A tryptophan on one of the target's helices, with a phenylalanine and several aliphatic side chains nearby, is the landmark of this binding site. The target is an antitoxin Xre/MbcA/ParS-like toxin-binding domain-containing protein from Pseudomonadota, and the binder is a 70-residue minibinder. All structures and binding effects here are computed estimates and would need confirming by experiment.

Target sequence: MTSNEDITSLTALVQRMVDESGNPQGFDARAWLDHWLVSAVPALGGRRPLDVLKEPAGLDLLRGVLLNAQSGTFS

Starting binder: SKTKKIKKVAEKIMKKMGPDNPKVKEIKKLFPPDEDDPPDSEFKAYLLIRAAKDDPELQELVEELRALLA

Computed backbone of the complex, before any changes:
């Protein structure tokens, strides 16, 4: 079950990622997230993040995908 | 347009980093192949600024990208 708490948690993560890199006044993290949730995401095998949130530990998986895109370490 | 300029500079950064660079691969995997929407282009740009932060060869492009996002 997708919950408002899950959406709020993901919005906060996206906002923090932008805050660390740029101007938060120019980016609407919630609007981006709403669009991303229904997009076919290659990191998810083409699944939509909204569908992934229905799975056990789906929130953790999405957080990991976002953090992997942010991580700048050698991998 | 501003979105087109952002996309152009971002492509230059990714090209200089290399298409096989793990950071570039992970960033690209986050977005649908069609990323014409302005919020996607801007979020991708923020991710690239962070990914290129410590590379002195990329700093002029990073500064250009920051100016476009301002």
């Amino acid at each position: 079950m997708t919950s408002n708490e899950d959406i709020t948690s993901l919005t906060a993560l996206v906002q923090r990622m932008v805050d660390e890199s740029g101007n938060p006044q120019g980016f609407d993290a919630r609007a981006w997230l709403d669009h991303w949730l229904v997009s076919a995401v290659p990191a998810l095998g083409g699944r939509r993040p909204l569908d992934v949130l229905k799975e056990p530990a789906g929130l953790d998986l999405l957080r990991g995908v976002l953090l992997n895109a942010q991580s700048g370490t050698f991998s | 347009s501003k979105t087109k300029k952002i996309k152009k500079v971002a492509e230059k950064i990714m090209k200089k980093m290399g298409p096989d660079n793990p950071k570039v691969k992970e960033i690209k995997k986050l977005f649908p192949p069609d990323e014409d929407d302005p919020p996607d282009s801007e979020f991708k740009a923020y991710l690239l600024i962070r990914a290129a932060k410590d590379d002195p060869e990329l700093q002029e492009l990073v500064e250009e990208l920051r100016a476009l996002l301002a």

The tryptophan is the target's Trp32. The starting binder meets it and the surrounding surface mainly through helix 2, helix 3 and the loop between them. Each mutant carries one or more changes to the binder and is compared with the baseline, the best design up to that point.

## Mutant 1: positions 43 and 50

Phe43His with Arg50Asn is predicted to destabilize the complex severely. In the baseline, the binder's Phe43 on helix 3 nestles among the target's Val14, Met17, Val18, Phe27 and Trp32, while Arg50 forms a salt bridge with the target's Glu20. The mutant cannot be placed reliably on the target. A polar histidine probably suits that hydrophobic pocket poorly, though the shortened side chain at 50 may share the blame.

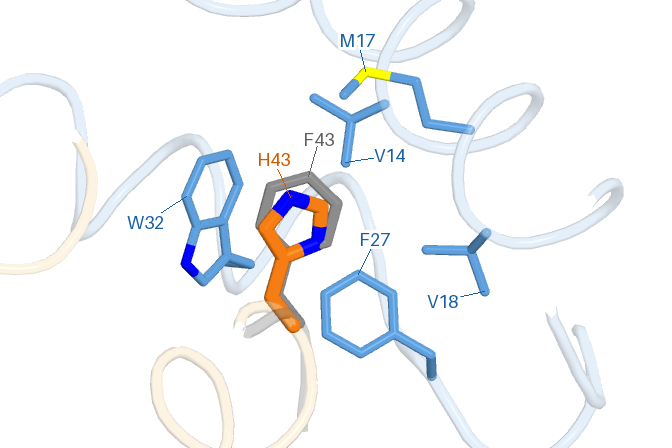
Phe43His, overlaid on the baseline's pose, beside the target's Val14, Met17, Val18, Phe27 and Trp32, with the old side chain gray, the new one orange and target residues blue. Only one of the repeated predictions is pictured each time, with dashes for its possible hydrogen bonds; the text counts only contacts that most of the models share.

## Mutant 2: positions 30, 46 and 47

Combining Leu30Ile, Tyr46Leu and Leu47Val is expected to reduce affinity. On helix 2, Ile30 keeps the backbone hydrogen bond to the target's Trp36 but no longer packs against Trp36 or Leu66. On helix 3, Leu46 trades the target's Phe27 for Pro24, and Val47 only grazes the target's Ala69 and Gln70, where leucine rested. The new side chains are all hydrophobic, so the cost seems to lie in shape and reach.

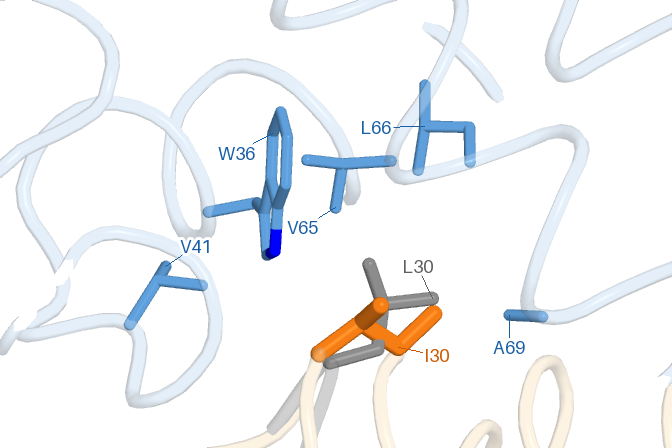
Leu30Ile with the target's Trp36, Val41, Val65, Leu66 and Ala69.

## Mutant 3: position 35

Glu35Asp is predicted to be neutral. This binder loop residue has no lasting contact with the target as glutamate, and as aspartate it just brushes the target's His35. Keeping the charge at such a peripheral position apparently leaves little to gain or lose.

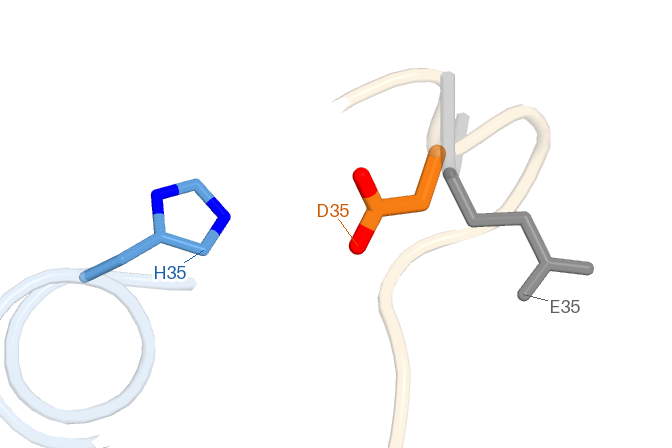
Glu35Asp near the target's His35.

## Mutant 4: positions 26 and 30

The mutant with Glu26Gly and Leu30Ser underperforms in silico. Ser30 adds a hydrogen bond to the backbone of the target's Val65 but gives up leucine's packing against Trp36, Val65, Leu66 and Ala69. Gly26 retains only faint contact with the target's Asn68, and the binder's Arg66 loses its hydrogen bond to the target's Ser21. The new bond probably cannot repay the lost hydrophobic contact, and glycine may also loosen helix 2.

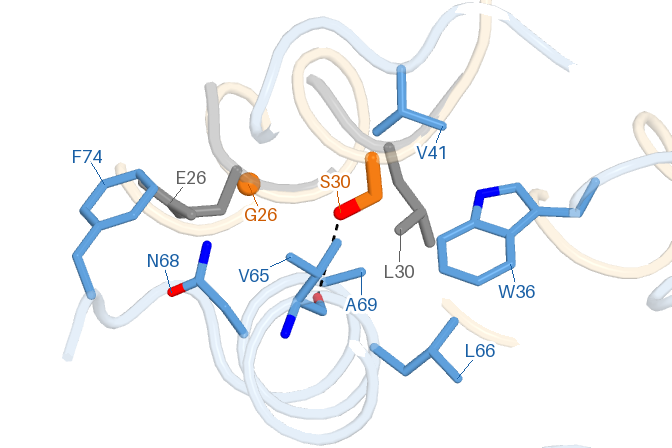
Leu30Ser and Glu26Gly facing the target's Trp36, Val65, Leu66, Asn68 and Ala69.

## Mutant 5: positions 31 and 39

Phe31Tyr plus Pro39Lys leaves predicted binding about where it was. In the binder's loop, Tyr31 leans on the target's Trp32 just as phenylalanine does. Lys39, early in helix 3, stays against Trp32 and also reaches the target's Ala31, while the binder's Leu30 slips off the target's Leu66. Both positions seem to accept a polar tip as long as Trp32 stays covered.

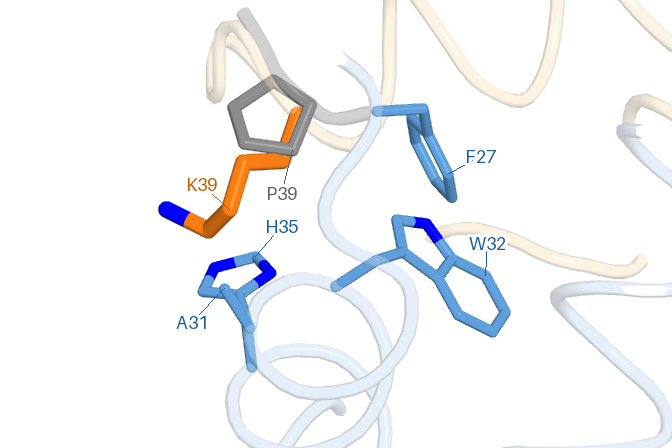
Pro39Lys beside the target's Phe27, Ala31, Trp32 and His35.

## Mutant 6: positions 22 and 42

No appreciable shift in affinity is expected from Pro22Phe with Glu42Ala. Phe22 gives helix 2 a new contact with the target's Gly72, and the binder's Glu26 picks up a hydrogen bond to the target's Asn68. On helix 3, Ala42 scarcely reaches the target's Phe27, against which glutamate packed. The gains and the loss may cancel, or each may matter little.

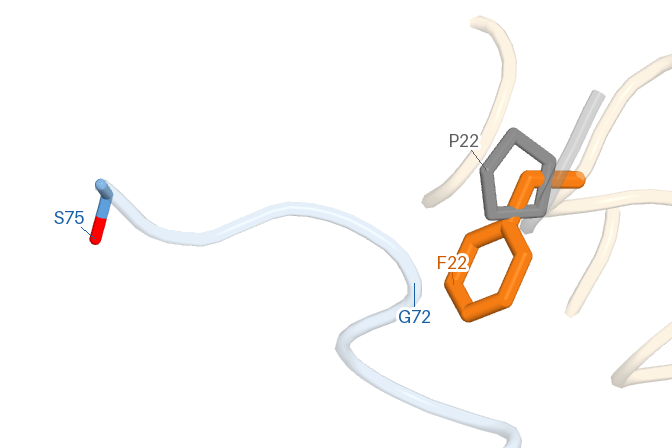
Pro22Phe near the target's Gly72 and Ser75.

## Mutant 7: position 50

Arg50Phe is predicted to boost binding. The salt bridge to the target's Glu20 disappears, and the ring lies against both Glu20 and Gln70. A salt bridge exposed to water often contributes little, whereas a rigid ring can cover the nonpolar stems of these polar side chains, which may explain the gain. This mutant becomes the baseline.

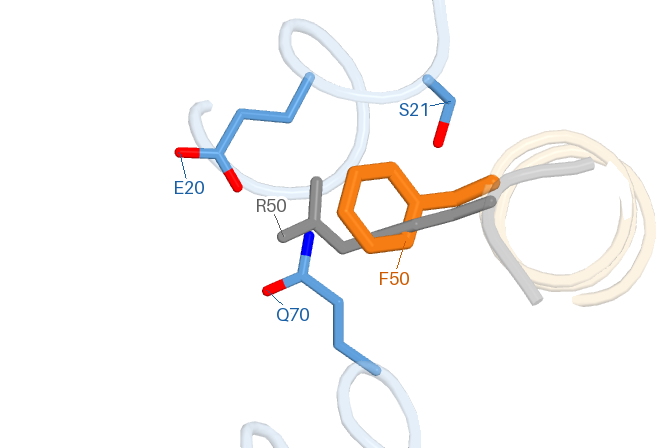
Arg50Phe with the target's Glu20, Ser21 and Gln70.

## Mutant 8: positions 27, 31 and 46

Together, Ile27Met, Phe31Tyr and Tyr46Ala are predicted to be highly deleterious. No trustworthy bound arrangement emerges. The baseline's Tyr46 covers the target's Val18, Ser21, Pro24 and Phe27, a span alanine cannot fill. That makes it the likeliest cause, since Tyr31 was tolerated in mutant 5 and the binder's Ile27 only skims the target's Ala69, but an effect of Met27 cannot be excluded.

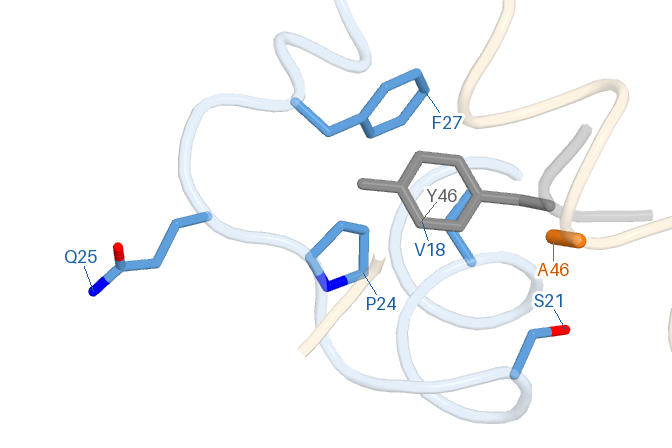
Tyr46Ala beside the target's Val18, Ser21, Pro24, Gln25 and Phe27.

## Mutant 9: position 26

Glu26Ala performs on a par with the baseline in silico. Alanine keeps the contact with the target's Asn68 and drops the one with Gly72. The long acidic side chain therefore looks dispensable here, and the baseline keeps Glu26 for now.

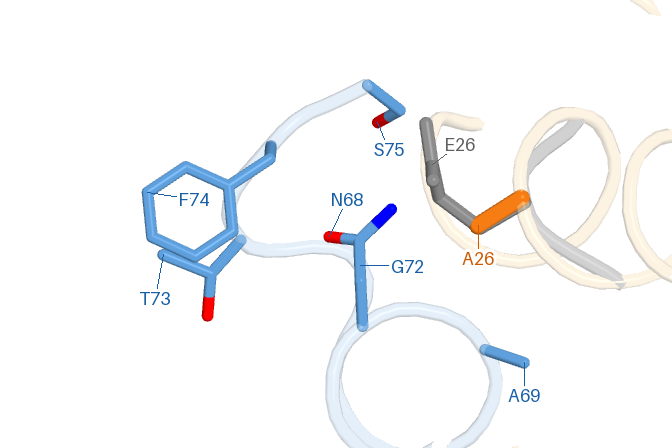
Glu26Ala near the target's Asn68, Ala69 and Gly72.

## Mutant 10: positions 41 and 66

The pair Ser41Ala and Arg66Lys is predicted to be neutral. The binder's position 41 makes no persistent contact with either side chain. On helix 4, Arg66 hydrogen-bonds to the backbone of the target's Ser21, and Lys66 has a backbone-mediated hydrogen bond with the target's Asn23 instead. One polar link to this edge seems about as good as the other.

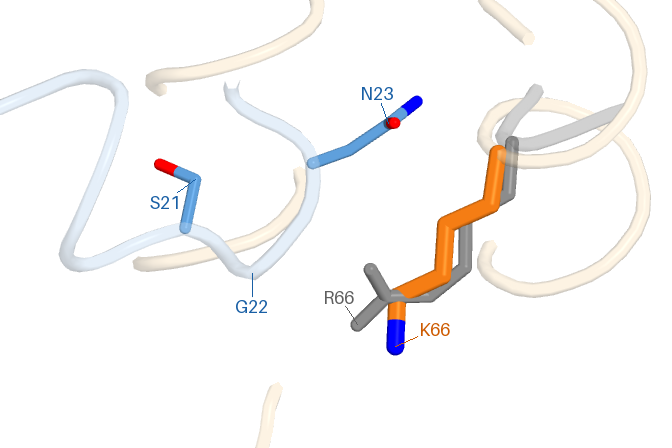
Arg66Lys beside the target's Ser21, Gly22 and Asn23.

## Mutant 11: positions 30, 46 and 66

Leu30Phe, Tyr46Leu and Arg66Tyr together are expected to reduce affinity sharply. With no dependable model of the bound mutant, only the old contacts offer clues. Phenylalanine may be too bulky for Leu30's place among the target's Trp36, Val65, Leu66 and Ala69. Leu46 is shorter than the tyrosine it replaces, and Tyr66 may not reproduce arginine's bond to the target's Ser21. Any of these could contribute.

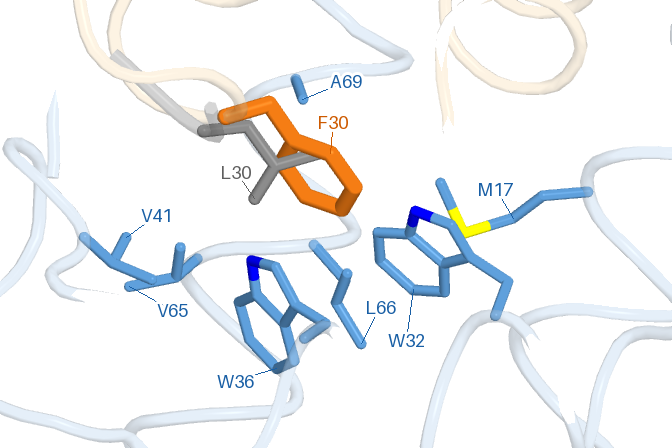
Leu30Phe, overlaid on the baseline's pose, among the target's Trp36, Val41, Val65, Leu66 and Ala69.

## Mutant 12: positions 26, 42 and 46

With Glu26Ala, Glu42Gln and Tyr46Arg, the design is expected to enhance affinity greatly. Arg46 still lies along the target's Val18, Ser21 and Phe27. It gives up tyrosine's contact with Pro24 and the backbone hydrogen bond to Ser21, but bonds to the backbone of the target's Asn23 and Gln25. The binder's Arg66 now also packs against Asn23 and hydrogen-bonds to it, while Gln42 and Ala26 stay on the target's Phe27 and Asn68, respectively.

Arginine offers a nonpolar stem for the hydrophobic surface and a tip that can donate hydrogen bonds to loop carbonyls, so it is a plausible source of the gain. Glu26Ala alone made no difference, but the effects of Arg46 and Gln42 cannot be separated. All three changes enter the baseline.

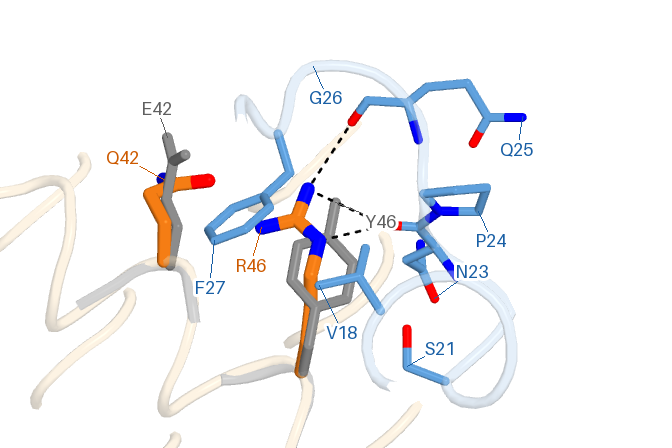
Tyr46Arg and Glu42Gln with the target's Val18, Ser21, Asn23, Gln25 and Phe27.

## Mutant 13: positions 27 and 43

Ile27Trp with Phe43Tyr is predicted to diminish binding markedly. Tyr43 touches the same target residues as phenylalanine, and Trp27 finds no stable partner on the target, so the contacts do not explain the drop. The hydroxyl may be unwelcome in the hydrophobic pocket, or the tryptophan may disturb the binder's own packing.

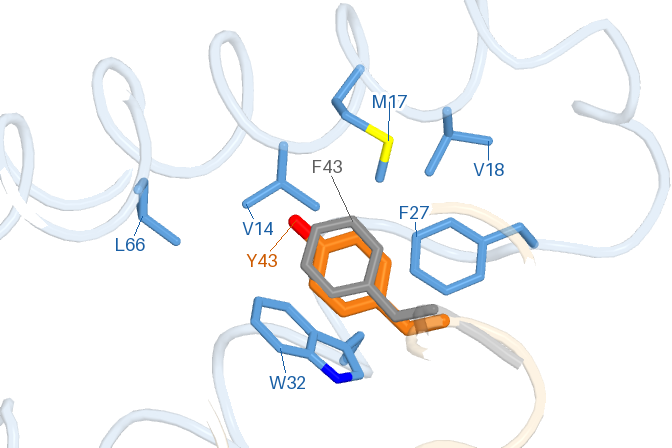
Phe43Tyr among the target's Val14, Met17, Val18, Phe27, Trp32 and Leu66.

## Mutant 14: position 50

Phe50Gln is predicted to be deleterious. Where the ring rests on the target's Glu20 and Gln70, glutamine makes only glancing contact with them and with Ser21. Phenylalanine now outperforms both arginine and glutamine in silico, which suggests that this spot rewards a broad nonpolar face more than polar partners.

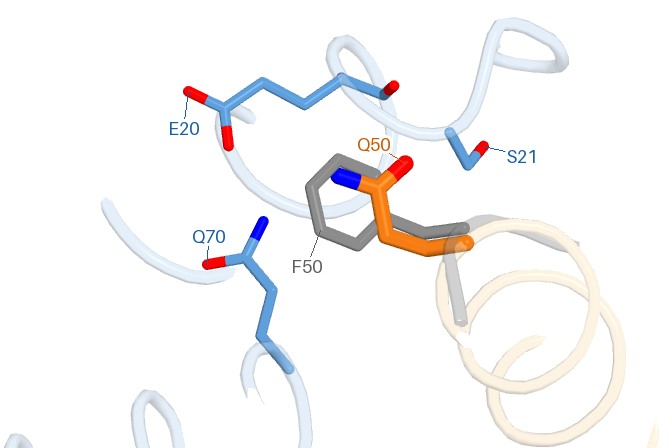
Phe50Gln beside the target's Glu20, Ser21 and Gln70.

## Mutant 15: positions 35 and 39

Glu35Asp with Pro39Leu is predicted to stabilize the complex. Leu39 extends proline's contact with the target's Trp32 to Ala31, and the binder's Asp40 now packs against the target's His35. Asp35 has no lasting contact and was neutral by itself in an earlier baseline, which points to leucine. Lys39 also reached Ala31, without a net gain in mutant 5, so a fully hydrophobic side chain may be what counts. Both changes are carried forward.

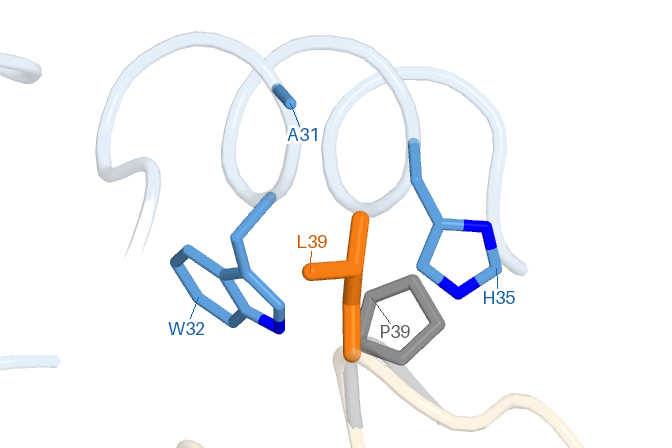
Pro39Leu with the target's Ala31, Trp32 and His35.

## Mutant 16: positions 27, 31 and 46

The combination of Ile27Phe, Phe31Ile and Arg46Phe underperforms by a wide margin in silico. Phe46 keeps the packing on the target's Val18, Ser21 and Phe27 and regains the backbone bond to Ser21, but it cannot make arginine's bonds to Asn23 and Gln25. The binder's Arg66 also loses its hydrogen bond to Asn23. Ile31 stays on the target's Trp32, while the binder's new Phe27 meets the target's Ala69 more loosely than isoleucine now does. The lost polar network is a likely cost, though the other changes may add to it.

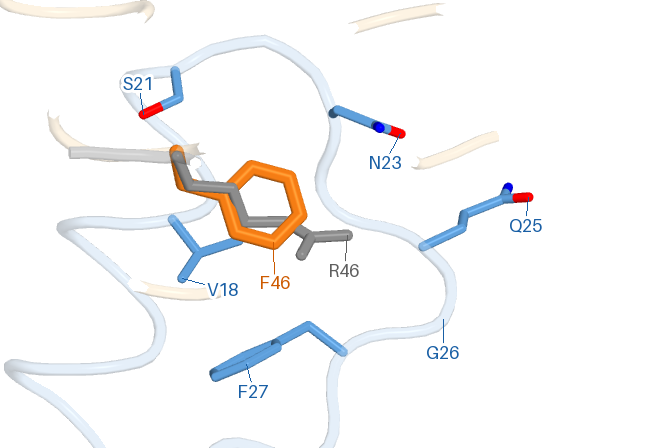
Arg46Phe beside the target's Val18, Ser21, Asn23, Gln25 and Phe27.

## Mutant 17: positions 42 and 47

A large loss of affinity is expected from Gln42Glu with Leu47Tyr. Tyr47 packs more closely on the target's Ala69 and Gln70 than leucine and hydrogen-bonds to the Ala69 backbone. However, the binder's Leu30 stops packing on the target's Trp36, and Phe43 loses the target's Val18. The larger ring may wedge the binder away from its hydrophobic seat. Glu42 keeps the contact with the target's Phe27, but its restored charge could also matter.

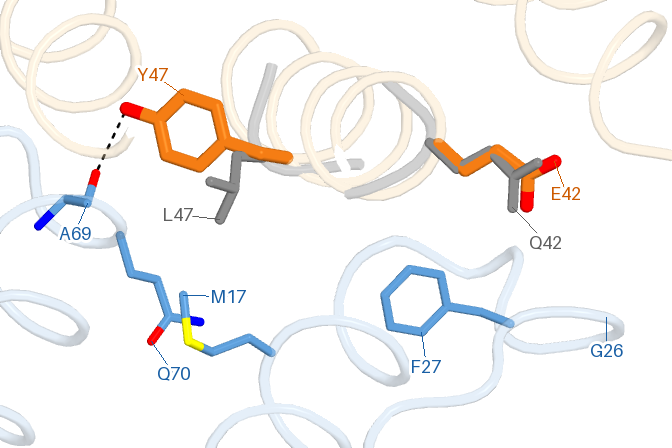
Leu47Tyr and Gln42Glu with the target's Met17, Gly26, Phe27, Ala69 and Gln70.

## The resulting design

The best design overall is mutant 15, which carries Glu26Ala, Glu35Asp, Pro39Leu, Glu42Gln, Tyr46Arg and Arg50Phe. It far outperforms the starting binder in silico, and its interface is modelled with confidence.

Final binder: SKTKKIKKVAEKIMKKMGPDNPKVKAIKKLFPPDDDDPLDSQFKARLLIFAAKDDPELQELVEELRALLA

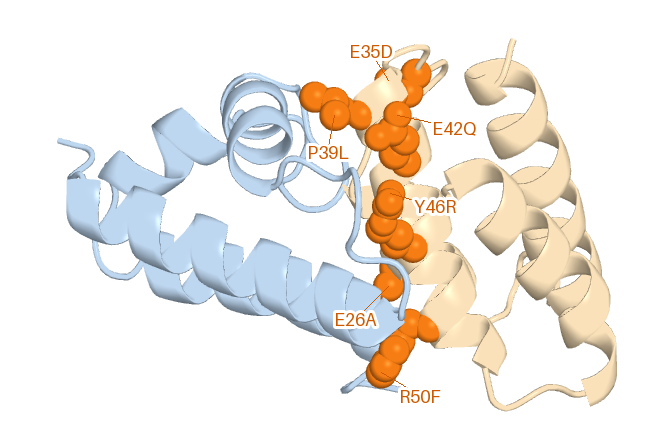
The whole final complex, with the target pale blue, the binder pale orange and the side chains that differ from the start as orange spheres.

## What the target wants

The predictions favor a closely fitted hydrophobic center. The binder's Phe43 fills the pocket formed by the target's Val14, Met17, Val18, Phe27 and Trp32, and Leu30 sits against the target's Trp36, Leu66 and Ala69. The binder's Phe31 and Leu39 cover Trp32, with Asp40 hydrogen-bonding to the target's Trp32 and His35.

Along the edge, the predictions favor phenylalanine at binder position 50, over the target's Glu20 and Gln70. They also favor arginine at 46, alongside Gln42, where it can both pack and bond to the backbone of the target's Asn23 and Gln25, with the binder's Arg66 engaging the same loop. Binder positions 22, 35 and 41 look permissive, and alanine suffices at 26.

The changes to avoid, on these predictions, are polar rings at 43, smaller, larger or beta-branched replacements for Leu30, short or purely hydrophobic side chains at 46, and glutamine at 50. Replacing Ile27 with something larger, or resizing Leu47, also looks risky. Apart from glutamine at 50, these were tested only alongside other changes, so each warning is tentative. Across the site, a new hydrogen bond does not appear to make up for lost hydrophobic packing at the center.